Biochemist: This site on a Gcp-like domain-containing protein from Candidatus Levybacteria sets greasy helical faces beside charged side chains and loop backbone. How does an antibody Fv cover the hydrocarbon while satisfying the polar groups?

The target sequence: MNRLYIDTRDNKKIVVRLNKDRKIFEAVSVASIQKAQATLPLIEKVLKKAKLEIGNIHEIDIEKGPGSFTGLRVGISIANALSFAGLVRVNGRKIGKIEEPRY

The starting Fv: VH: QVQLQESGPGLVKPSETLSLTCTVSGGSIIPHLLSWIRQPPGKGLEWIGYIFHRLLAKYNPSLKSRVTISVDTAKNQFSLNLNSVTAADTAVYYCARVEFKYRDSEPSGGLEDVWGQGTPVTVSS VL: DIVMTQSPLSLPVTPGEPASMSCRSSQSVVDSDGDTLLDWYLQKPGQSPQLLIYLVSNRVSGVSDRFSGSGSGTNFTLKISRVEAEDVGVYYCMQRLNGLYTFGPGTKVDIK

The predicted pose of the binder on its target:
């Protein structure tokens, strides 16, 4: 099982971690403003390192908070969009359950 | 608040490429699932495909050999190219974006979609 | 490929009357995790389509509780408990198993 972990709770630090058959691939960014522009490249990076495509990911673990309003919405919106596409489960829940931030 | 607007030629000659652009205002195209759907005159809806940034694109198997969806993050636009068109490609073309609304006190947020108004395209000599 | 069918294709209604329509898939639209990937859209006359219900039974924000969806496996139903004039339009079911989407042919709801 391939699991993608995303943590955008902090308004500066972004952590993306991929677990592929117990191998861990991680990318971290420290930015002044939390944006999707910073998070998506980290997801691309860990997928490339693991030689996987996003379609190979079956579960996303997304940090819901507490944390920054803007940062949380970025990470959670990525997870919700991929879940809605019908490809991935988020936080062990059925596909299409919308995750909400906790500020 | 978020609005989508399709643009492109209304008339395309057979064998040419149909190119359409969807411009998004009031919100970003990232990180969202972005779709193209069409509707031939007097007929039902047909899904063309979707894209999510540079990470994921999926296409209707009946169209996939001729279709490409792409994003332009700097212009906040996403586009449809459909090669080698015939009269069967005459339709109204819609772009759409899934929207998530988050609530302060509710355990689940709202889910809704936002569609453009549609742009008619005729394939004719 | 998954074929979607809808019944009836035309559904004349009277305001205040309940209405019911069906959607059937040629194969199960349940994924390997047990999720049922079936949605309903409404296209009102002269308008763009809009998502009405997702994952069988979840109403989109702002959709009246007069609408309810149900079903499992290959058979799905959309019900309107009391039809209003603004409910006129074409109702499409759509499956999204494995990220490949297919619309049904639609049920046209119209006032008698």
């Amino acid at each position: 099982m391939n699991r993608l972990y995303i943590d955008t709770r902090d308004n500066k630090k972004i952590v993306v971690r991929l677990n592929k058959d117990r191998k861990i691939f991680e990318a971290v960014s420290v930015a002044s403003i939390q944006k999707a522009q910073a998070t998506l490249p980290l997801i691309e990076k860990v997928l490339k390192k693991a030689k996987l495509e996003i379609g190979n990911i079956h579960e996303i673990d997304i940090e819901k908070g507490p944390g920054s309003f803007t940062g949380l919405r970025v990470g959670i919106s990525i997870a919700n969009a991929l879940s809605f596409a019908g490809l991935v489960r988020v936080n062990g829940r059925k596909i299409g359950k919308i995750e909400e931030p906790r500020y | 608040q978020v609005q989508l607007q399709e643009s492109g030629p209304g008339l395309v000659k057979p064998s040419e490429t149909l190119s359409l652009t969807c411009t998004v205002s009031g919100g970003s195209i990232i990180p969202h699932l972005l779709s193209w759907i069409r509707q031939p005159p007097g007929k039902g809806l047909e899904w063309i495909g979707y894209i999510f940034h540079r990470l994921l694109a999926k296409y209707n198997p009946s169209l996939k050999s001729r279709v490409t969806i792409s994003v332009d993050t700097a212009k906040n636009q996403f586009s449809l190219n459909l090669n080698s068109v015939t009269a069967a490609d005459t339709a109204v073309y819609y772009c759409a974006r899934v929207e998530f609304k988050y609530r302060d006190s509710e355990p689940s947020g709202g889910l809704e979609d936002v569609w453009g108004q549609g742009t008619p395209v005729t394939v004719s000599s | 490929d998954i074929v979607m069918t809808q019944s009836p294709l035309s559904l004349p209604v009277t305001p205040g009357e309940p209405a019911s329509m069906s959607c059937r898939s040629s194969q199960s639209v349940v994924d390997s995790d047990g999720d049922t990937l079936l949605d309903w859209y409404l296209q009102k006359p002269g308008q763009s389509p809009q998502l009405l219900i997702y994952l069988v039974s979840n109403r989109v924000s702002g959709v009246s509780d007069r609408f309810s969806g149900s079903g499992s496996g290959t058979n799905f139903t959309l019900k309107i408990s009391r039809v209003e004039a603004e409910d006129v339009g074409v109702y499409y079911c759509m499956q999204r198993l494995n990220g490949l989407y297919t619309f049904g042919p639609g049920t046209k709801v119209d006032i008698k």

Structural biologist: All structures and binding effects here come from prediction, not from the bench. Numbering runs sequentially along each chain. Antibody residues are marked heavy or light, and unmarked residues are the target's. Each mutant is built on, and compared with, the incumbent, the best design so far.

Biochemist: Can I order heavy His53Leu/light Tyr101Ile without losing binding?

Structural biologist: No, predicted binding drops, so the starting design stays. In CDR-H2, heavy Leu53 still touches Leu40 but cannot replace histidine's hydrogen bond to Glu44. In CDR-L3, light Ile101 loses tyrosine's bond to the Ala85 backbone. Either loss could matter.

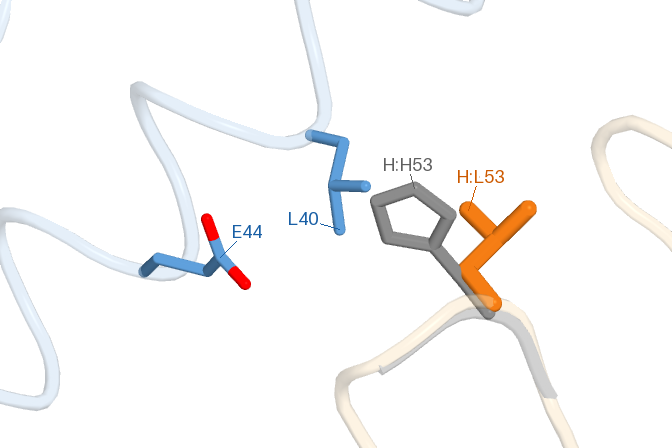
Heavy His53Leu near target Leu40 and Glu44, with the old side chain gray, the new one orange and target residues blue. Each close-up shows one of several predicted models, with close polar atoms joined by dashes; a bond that most other predictions lack is treated as absent in the text.

Biochemist: Would heavy Leu55Asp/heavy Ser108His bind any differently?

Structural biologist: Yes, far more weakly in the model. Heavy Leu55 in CDR-H2 rests against Ile43 and Glu44. Aspartate gives up that packing and puts a negative charge beside the glutamate, a plausible cause. Heavy position 108 in CDR-H3 only loses a glancing contact with Glu100.

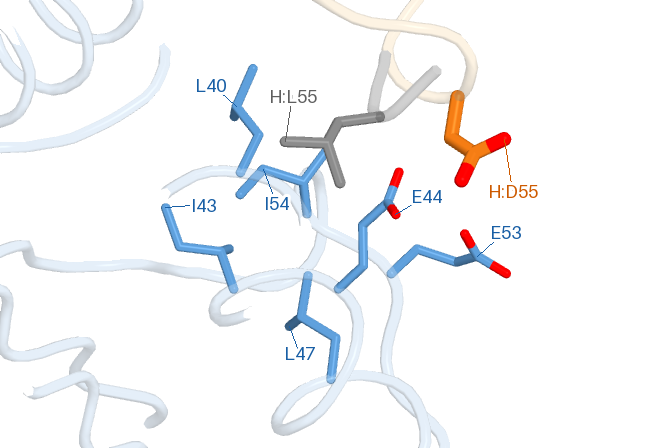
Heavy Leu55Asp with target Leu40, Ile43, Glu44, Leu47 and Ile54.

Biochemist: Where does heavy Arg103Ser/light Asn58Asp stand?

Structural biologist: Ahead, by prediction, and it becomes the incumbent. Light Asn58 in CDR-L2 only grazes Lys97, whereas aspartate forms a salt bridge with it. Heavy position 103 in CDR-H3 loses a backbone hydrogen bond to Glu100. The charge pair is an attractive explanation, but neither substitution is tested alone.

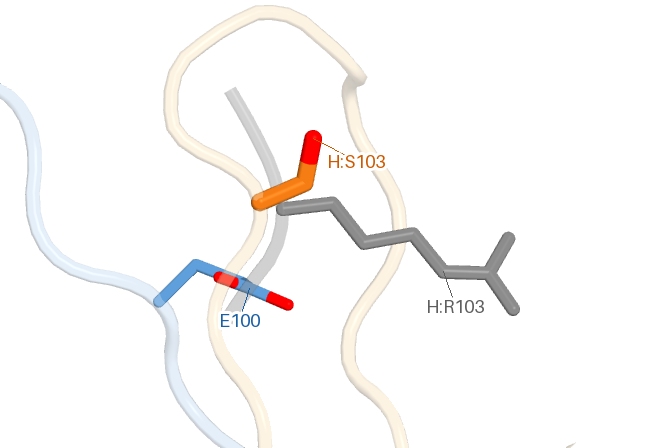
Heavy Arg103Ser beside target Glu100.

Biochemist: Is heavy Phe52Asn/light Tyr101Phe a stronger binder?

Structural biologist: No, it is predicted to be far weaker. Heavy Phe52 in CDR-H2 sits against Leu40, Ile78, Ala81 and Leu82, a hydrophobic patch ill suited to a small amide. Light Phe101 lacks the hydroxyl available for bonding to Ala85. The mutant cannot be placed reliably on the target, so its contacts are unknown.

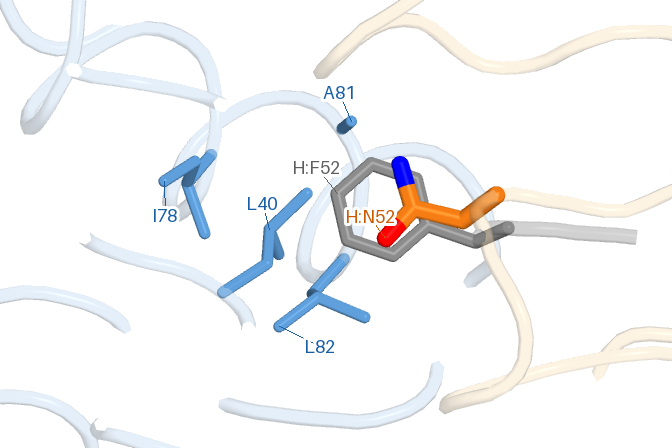
Heavy Phe52Asn with target Leu40, Ile78, Ala81 and Leu82.

Biochemist: Should heavy Leu55Ala/light Tyr101Arg bind worse than the incumbent?

Structural biologist: Yes, much worse, as computed. Heavy Ala55 is too short to keep leucine's contacts with Ile43 and Glu44. Light Arg101 loses both the packing and the hydrogen bond at Ala85. The whole Fv shifts, perhaps because two supports go at once.

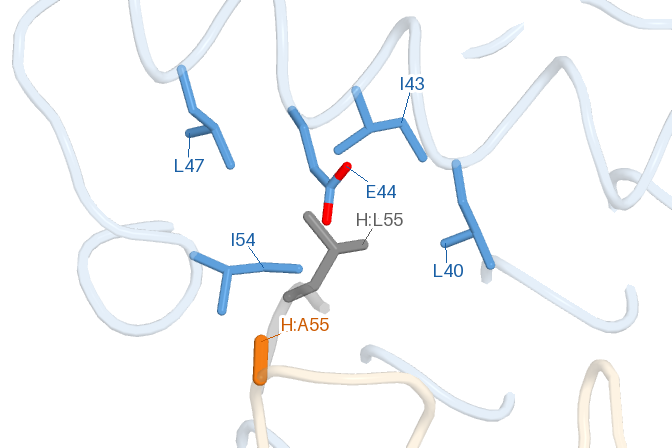
Heavy Leu55Ala with target Leu40, Ile43, Glu44, Leu47 and Ile54.

Biochemist: Does heavy Phe52Met/heavy Leu111Val improve binding?

Structural biologist: No, predicted binding is on a par, so the incumbent stays. Heavy Met52 keeps Ile78 and Leu82 while releasing Leu40 and Ala81, suggesting that a long, flexible hydrophobe can stand in for the ring. In CDR-H3, heavy Val111 keeps Phe84 but no longer reaches Ile98.

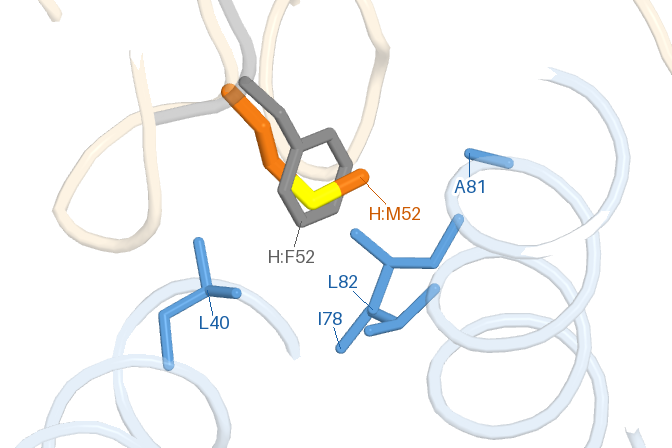
Heavy Phe52Met with target Leu40, Ile78, Ala81 and Leu82.

Biochemist: Can I order heavy Pro31Ile/light Asp35Ser without losing binding?

Structural biologist: Yes, predicted binding improves, and this is the new incumbent. In CDR-H1, heavy Pro31 touches only Ile78, while isoleucine also covers Ala36 and Ser77. In CDR-L1, light Ser35 gives up aspartate's salt bridge to Arg89 and contact with Lys94, but keeps its packing and backbone hydrogen bond at Ile95. Broader helix coverage may outweigh the lost charge pair, though the substitutions share the credit.

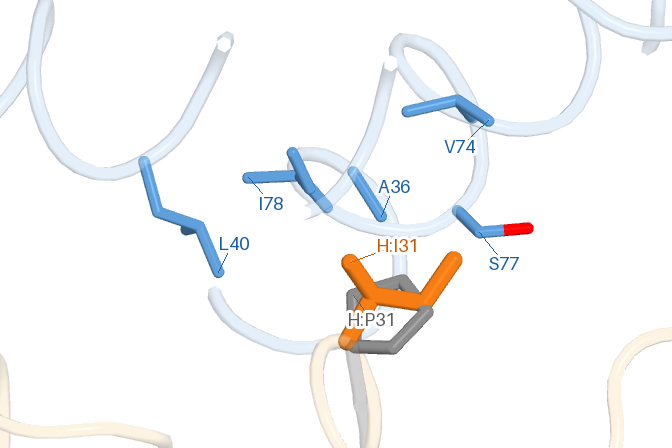
Heavy Pro31Ile with target Ala36, Leu40, Val74, Ser77 and Ile78.

Biochemist: Would heavy Asp104Arg/heavy Pro107Tyr bind any differently?

Structural biologist: No, essentially the same in the model, so neither is kept. Heavy Arg104 reaches Phe69 where aspartate has no stable partner, and heavy Tyr107 loses proline's slight touch on Glu100. These CDR-H3 positions seem peripheral.

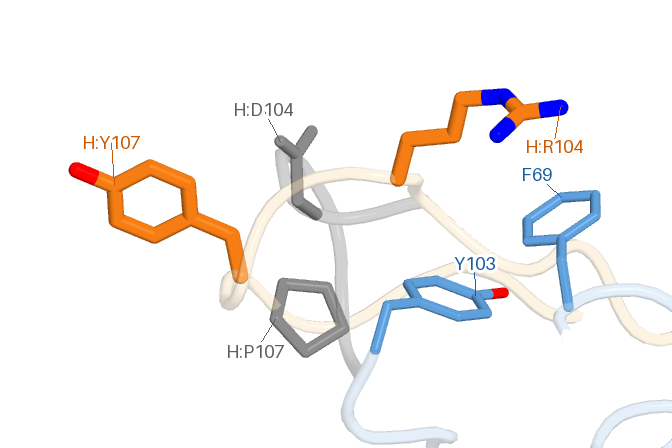
Heavy Asp104Arg/heavy Pro107Tyr with target Phe69 and Tyr103, the old binder laid onto the new pose.

Biochemist: Where does heavy Phe100Arg/light Leu37Ser stand?

Structural biologist: Behind the incumbent, by prediction. In CDR-H3, heavy Phe100 lies against Asn80, Ala81 and Ile98. Arginine keeps Asn80 and pairs with Glu100, but loses the nonpolar partners, while nearby heavy Tyr102 loses its hydrogen bonds to Ser77 and Asn80. Light position 37 in CDR-L1 makes little contact either way. The salt bridge apparently cannot repay the disruption.

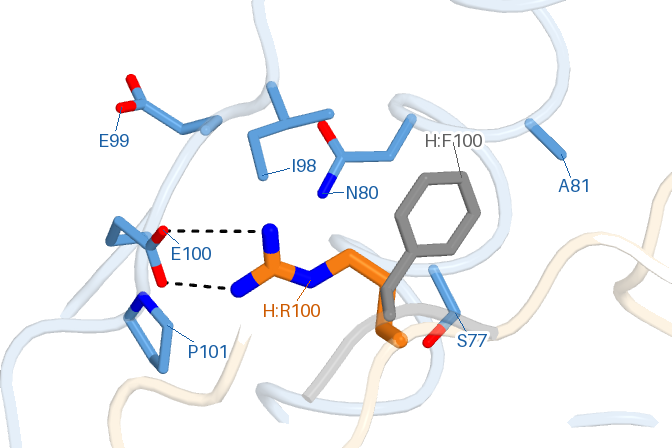
Heavy Phe100Arg with target Ser77, Asn80, Ala81, Ile98 and Glu100.

Biochemist: Is heavy Pro107Tyr/light Asp31Thr a stronger binder?

Structural biologist: No, it is predicted to be equivalent and is not kept. Heavy Tyr107 again finds no lasting partner. In CDR-L1, light Thr31 leans on Ile95 as aspartate does, so that contact seems not to need a charge.

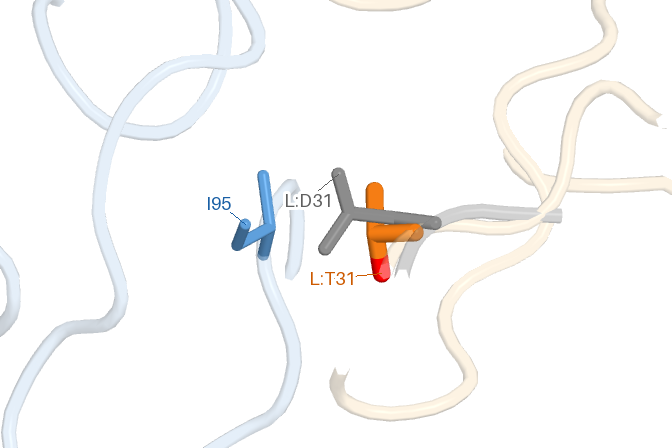
Light Asp31Thr beside target Ile95.

Biochemist: Should heavy Leu56Ser/light Asp39Asn bind worse?

Structural biologist: No, it should bind about the same, and the incumbent stays. Heavy Ser56 in CDR-H2 largely gives up leucine's packing on Ile54 and Leu87, so that hydrophobic contact looks dispensable. Light position 39 in CDR-L1 only brushes Phe84, charged or not.

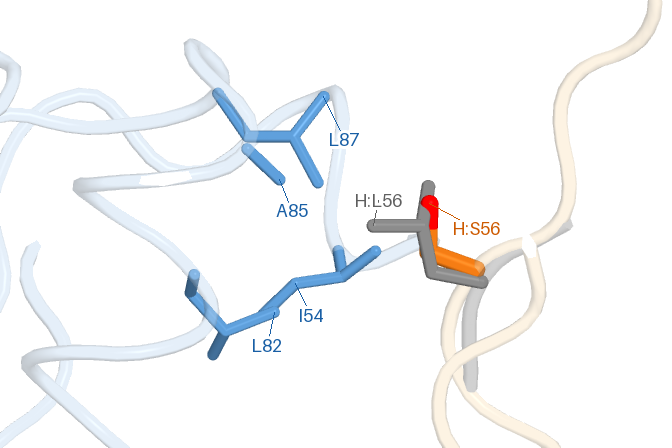
Heavy Leu56Ser with target Ile54, Leu82, Ala85 and Leu87.

Biochemist: Does light Asp31Asn/light Asp33Asn improve binding?

Structural biologist: No, computed binding is level, so neither is adopted. Light Asn31 loosens its contact with Ile95, and light Asn33 trades the Arg89 salt bridge for packing on Ile95. That CDR-L1 charge pair may be worth little, as is common where water competes.

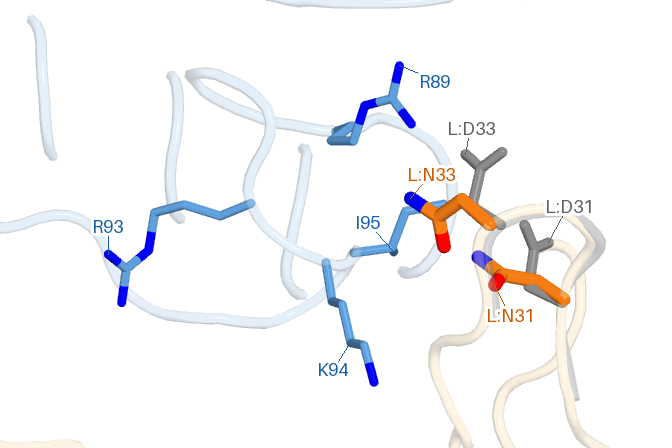
Light Asp31Asn/light Asp33Asn with target Arg89, Arg93, Lys94 and Ile95.

Biochemist: Can I order heavy Phe52Pro/heavy Leu111Ile without losing binding?

Structural biologist: No, predicted binding falls sharply. Heavy Pro52 keeps Ala81 and Leu82 but loses Leu40 and Ile78, whereas heavy Ile111 keeps Phe84 and adds Ile98. I suspect the proline, which lacks methionine's reach to Ile78 and also constrains the backbone.

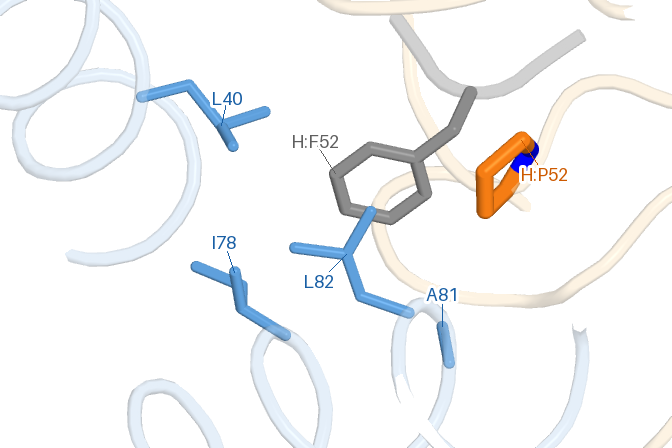
Heavy Phe52Pro with target Leu40, Ile78, Ala81 and Leu82.

Biochemist: Would heavy Leu55Tyr/light Asp31Thr bind any differently?

Structural biologist: Yes, more weakly in the model. Heavy Tyr55 touches Leu40, Glu44 and Ile54 and bonds to the Leu40 backbone, but loses Ile43, and heavy His53 loses its bond to Glu44. Light Thr31 keeps Ile95 and was tolerated earlier, which points to tyrosine fitting poorly despite its added contacts.

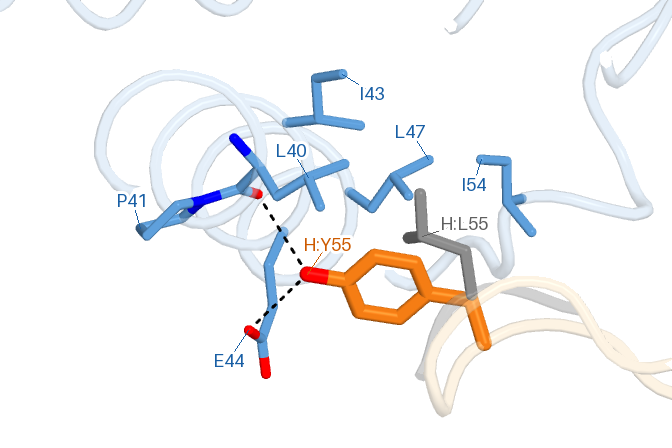
Heavy Leu55Tyr with target Leu40, Ile43, Glu44, Leu47 and Ile54.

Biochemist: Where does heavy Leu111Trp/light Asn98Thr stand?

Structural biologist: Level, by prediction, so it is not kept. Heavy Trp111 extends from Phe84 to Asn80 and Ile98 and bonds to the Gly96 backbone. However, heavy Phe100 loses Asn80 and Ala81, so the larger ring may merely redistribute packing. Light position 98 in CDR-L3 skims Gly86 and Leu87 in both versions.

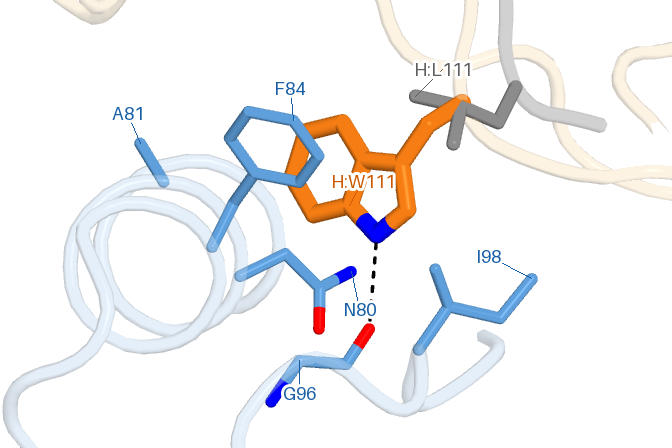
Heavy Leu111Trp with target Asn80, Ala81, Phe84, Gly96 and Ile98.

Biochemist: Is heavy Tyr102Leu/heavy Ser108Phe a stronger binder?

Structural biologist: No, it is predicted to be weaker. Heavy Leu102 retains Arg73 and Pro101 but loses Ile76 and tyrosine's hydrogen bonds to Ser77 and Asn80. Heavy Phe108 loses the backbone bond to Glu100 that serine makes in this incumbent. The missing polar contacts probably matter, though I cannot apportion the loss.

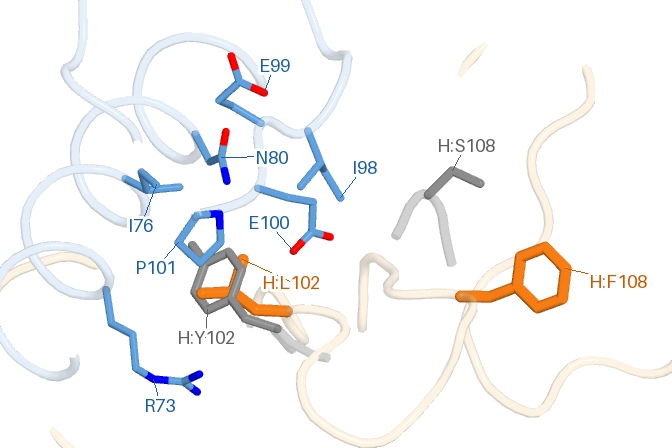
Heavy Tyr102Leu/heavy Ser108Phe with target Arg73, Ile76, Asn80, Glu100 and Pro101.

Biochemist: Should heavy Phe100Val/light Asp33Asn bind worse?

Structural biologist: Yes, it is expected to bind worse. Heavy Val100 holds Ile98 but falls short of Asn80 and Ala81. Light Asn33 touches Arg89 without the salt bridge, a loss tolerated earlier, so the missing phenyl ring is the likelier cause.

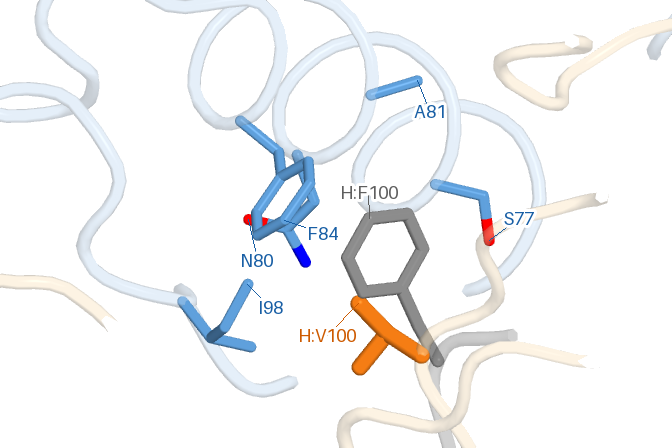
Heavy Phe100Val with target Ser77, Asn80, Ala81, Phe84 and Ile98.

Biochemist: Does heavy Ile30Ser/light Tyr54His improve binding?

Structural biologist: No, predicted binding is on a par, and the incumbent stays. Heavy Ser30 in CDR-H1 gives up most of isoleucine's contact with Ala36, Gln37 and Leu40. In the framework, light His54 keeps Phe84 and swaps Ile98 for a bond to the Gly96 backbone. The changes may offset each other, or both may be minor.

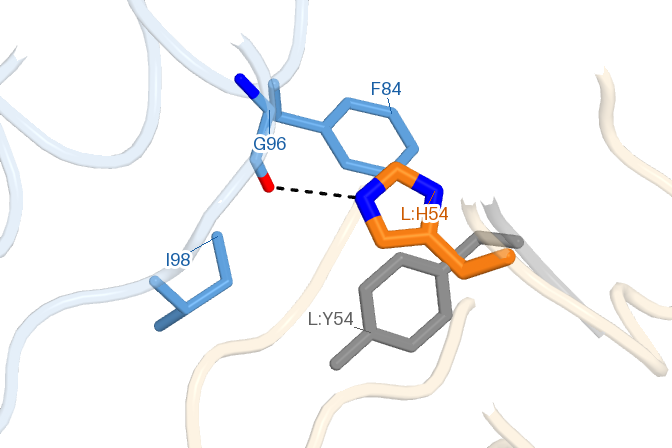
Light Tyr54His with target Phe84, Gly96 and Ile98.

Biochemist: Which design is best overall?

Structural biologist: The one carrying heavy Pro31Ile/heavy Arg103Ser/light Asp35Ser/light Asn58Asp. It is predicted to bind far better than the starting Fv, with a confidently modelled interface.

Its sequence: VH: QVQLQESGPGLVKPSETLSLTCTVSGGSIIIHLLSWIRQPPGKGLEWIGYIFHRLLAKYNPSLKSRVTISVDTAKNQFSLNLNSVTAADTAVYYCARVEFKYSDSEPSGGLEDVWGQGTPVTVSS VL: DIVMTQSPLSLPVTPGEPASMSCRSSQSVVDSDGSTLLDWYLQKPGQSPQLLIYLVSDRVSGVSDRFSGSGSGTNFTLKISRVEAEDVGVYYCMQRLNGLYTFGPGTKVDIK

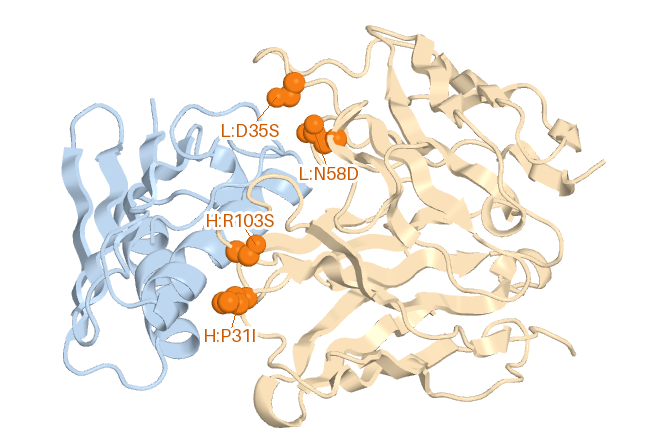
The final complex, with the target pale blue, the binder pale orange and side chains that differ from the start as orange spheres.

Biochemist: What does this target want from a binder?

Structural biologist: The predictions favor well-fitted hydrophobes on its helices: phenylalanine or methionine at heavy 52 against Ile78 and Leu82, leucine at heavy 55 against Ile43, isoleucine at heavy 31 across Ala36, Ser77 and Ile78, and phenylalanine at heavy 100 over Asn80, Ala81 and Ile98. Around these they favor hydrogen bonds from heavy Tyr102 to Ser77 and Asn80, heavy His53 to Glu44, and light Tyr101 and light Ser35 to the Ala85 and Ile95 backbones, plus an acid at light 58 facing Lys97. Because the substitutions come in pairs, these assignments are inferences.

Heavy 56, 104, 107 and 111 and light 31 and 33 appear more forgiving. The predictions argue against asparagine or proline at heavy 52, a charged, tiny or bulky residue at heavy 55, and giving up the ring at heavy 100, even for a salt bridge.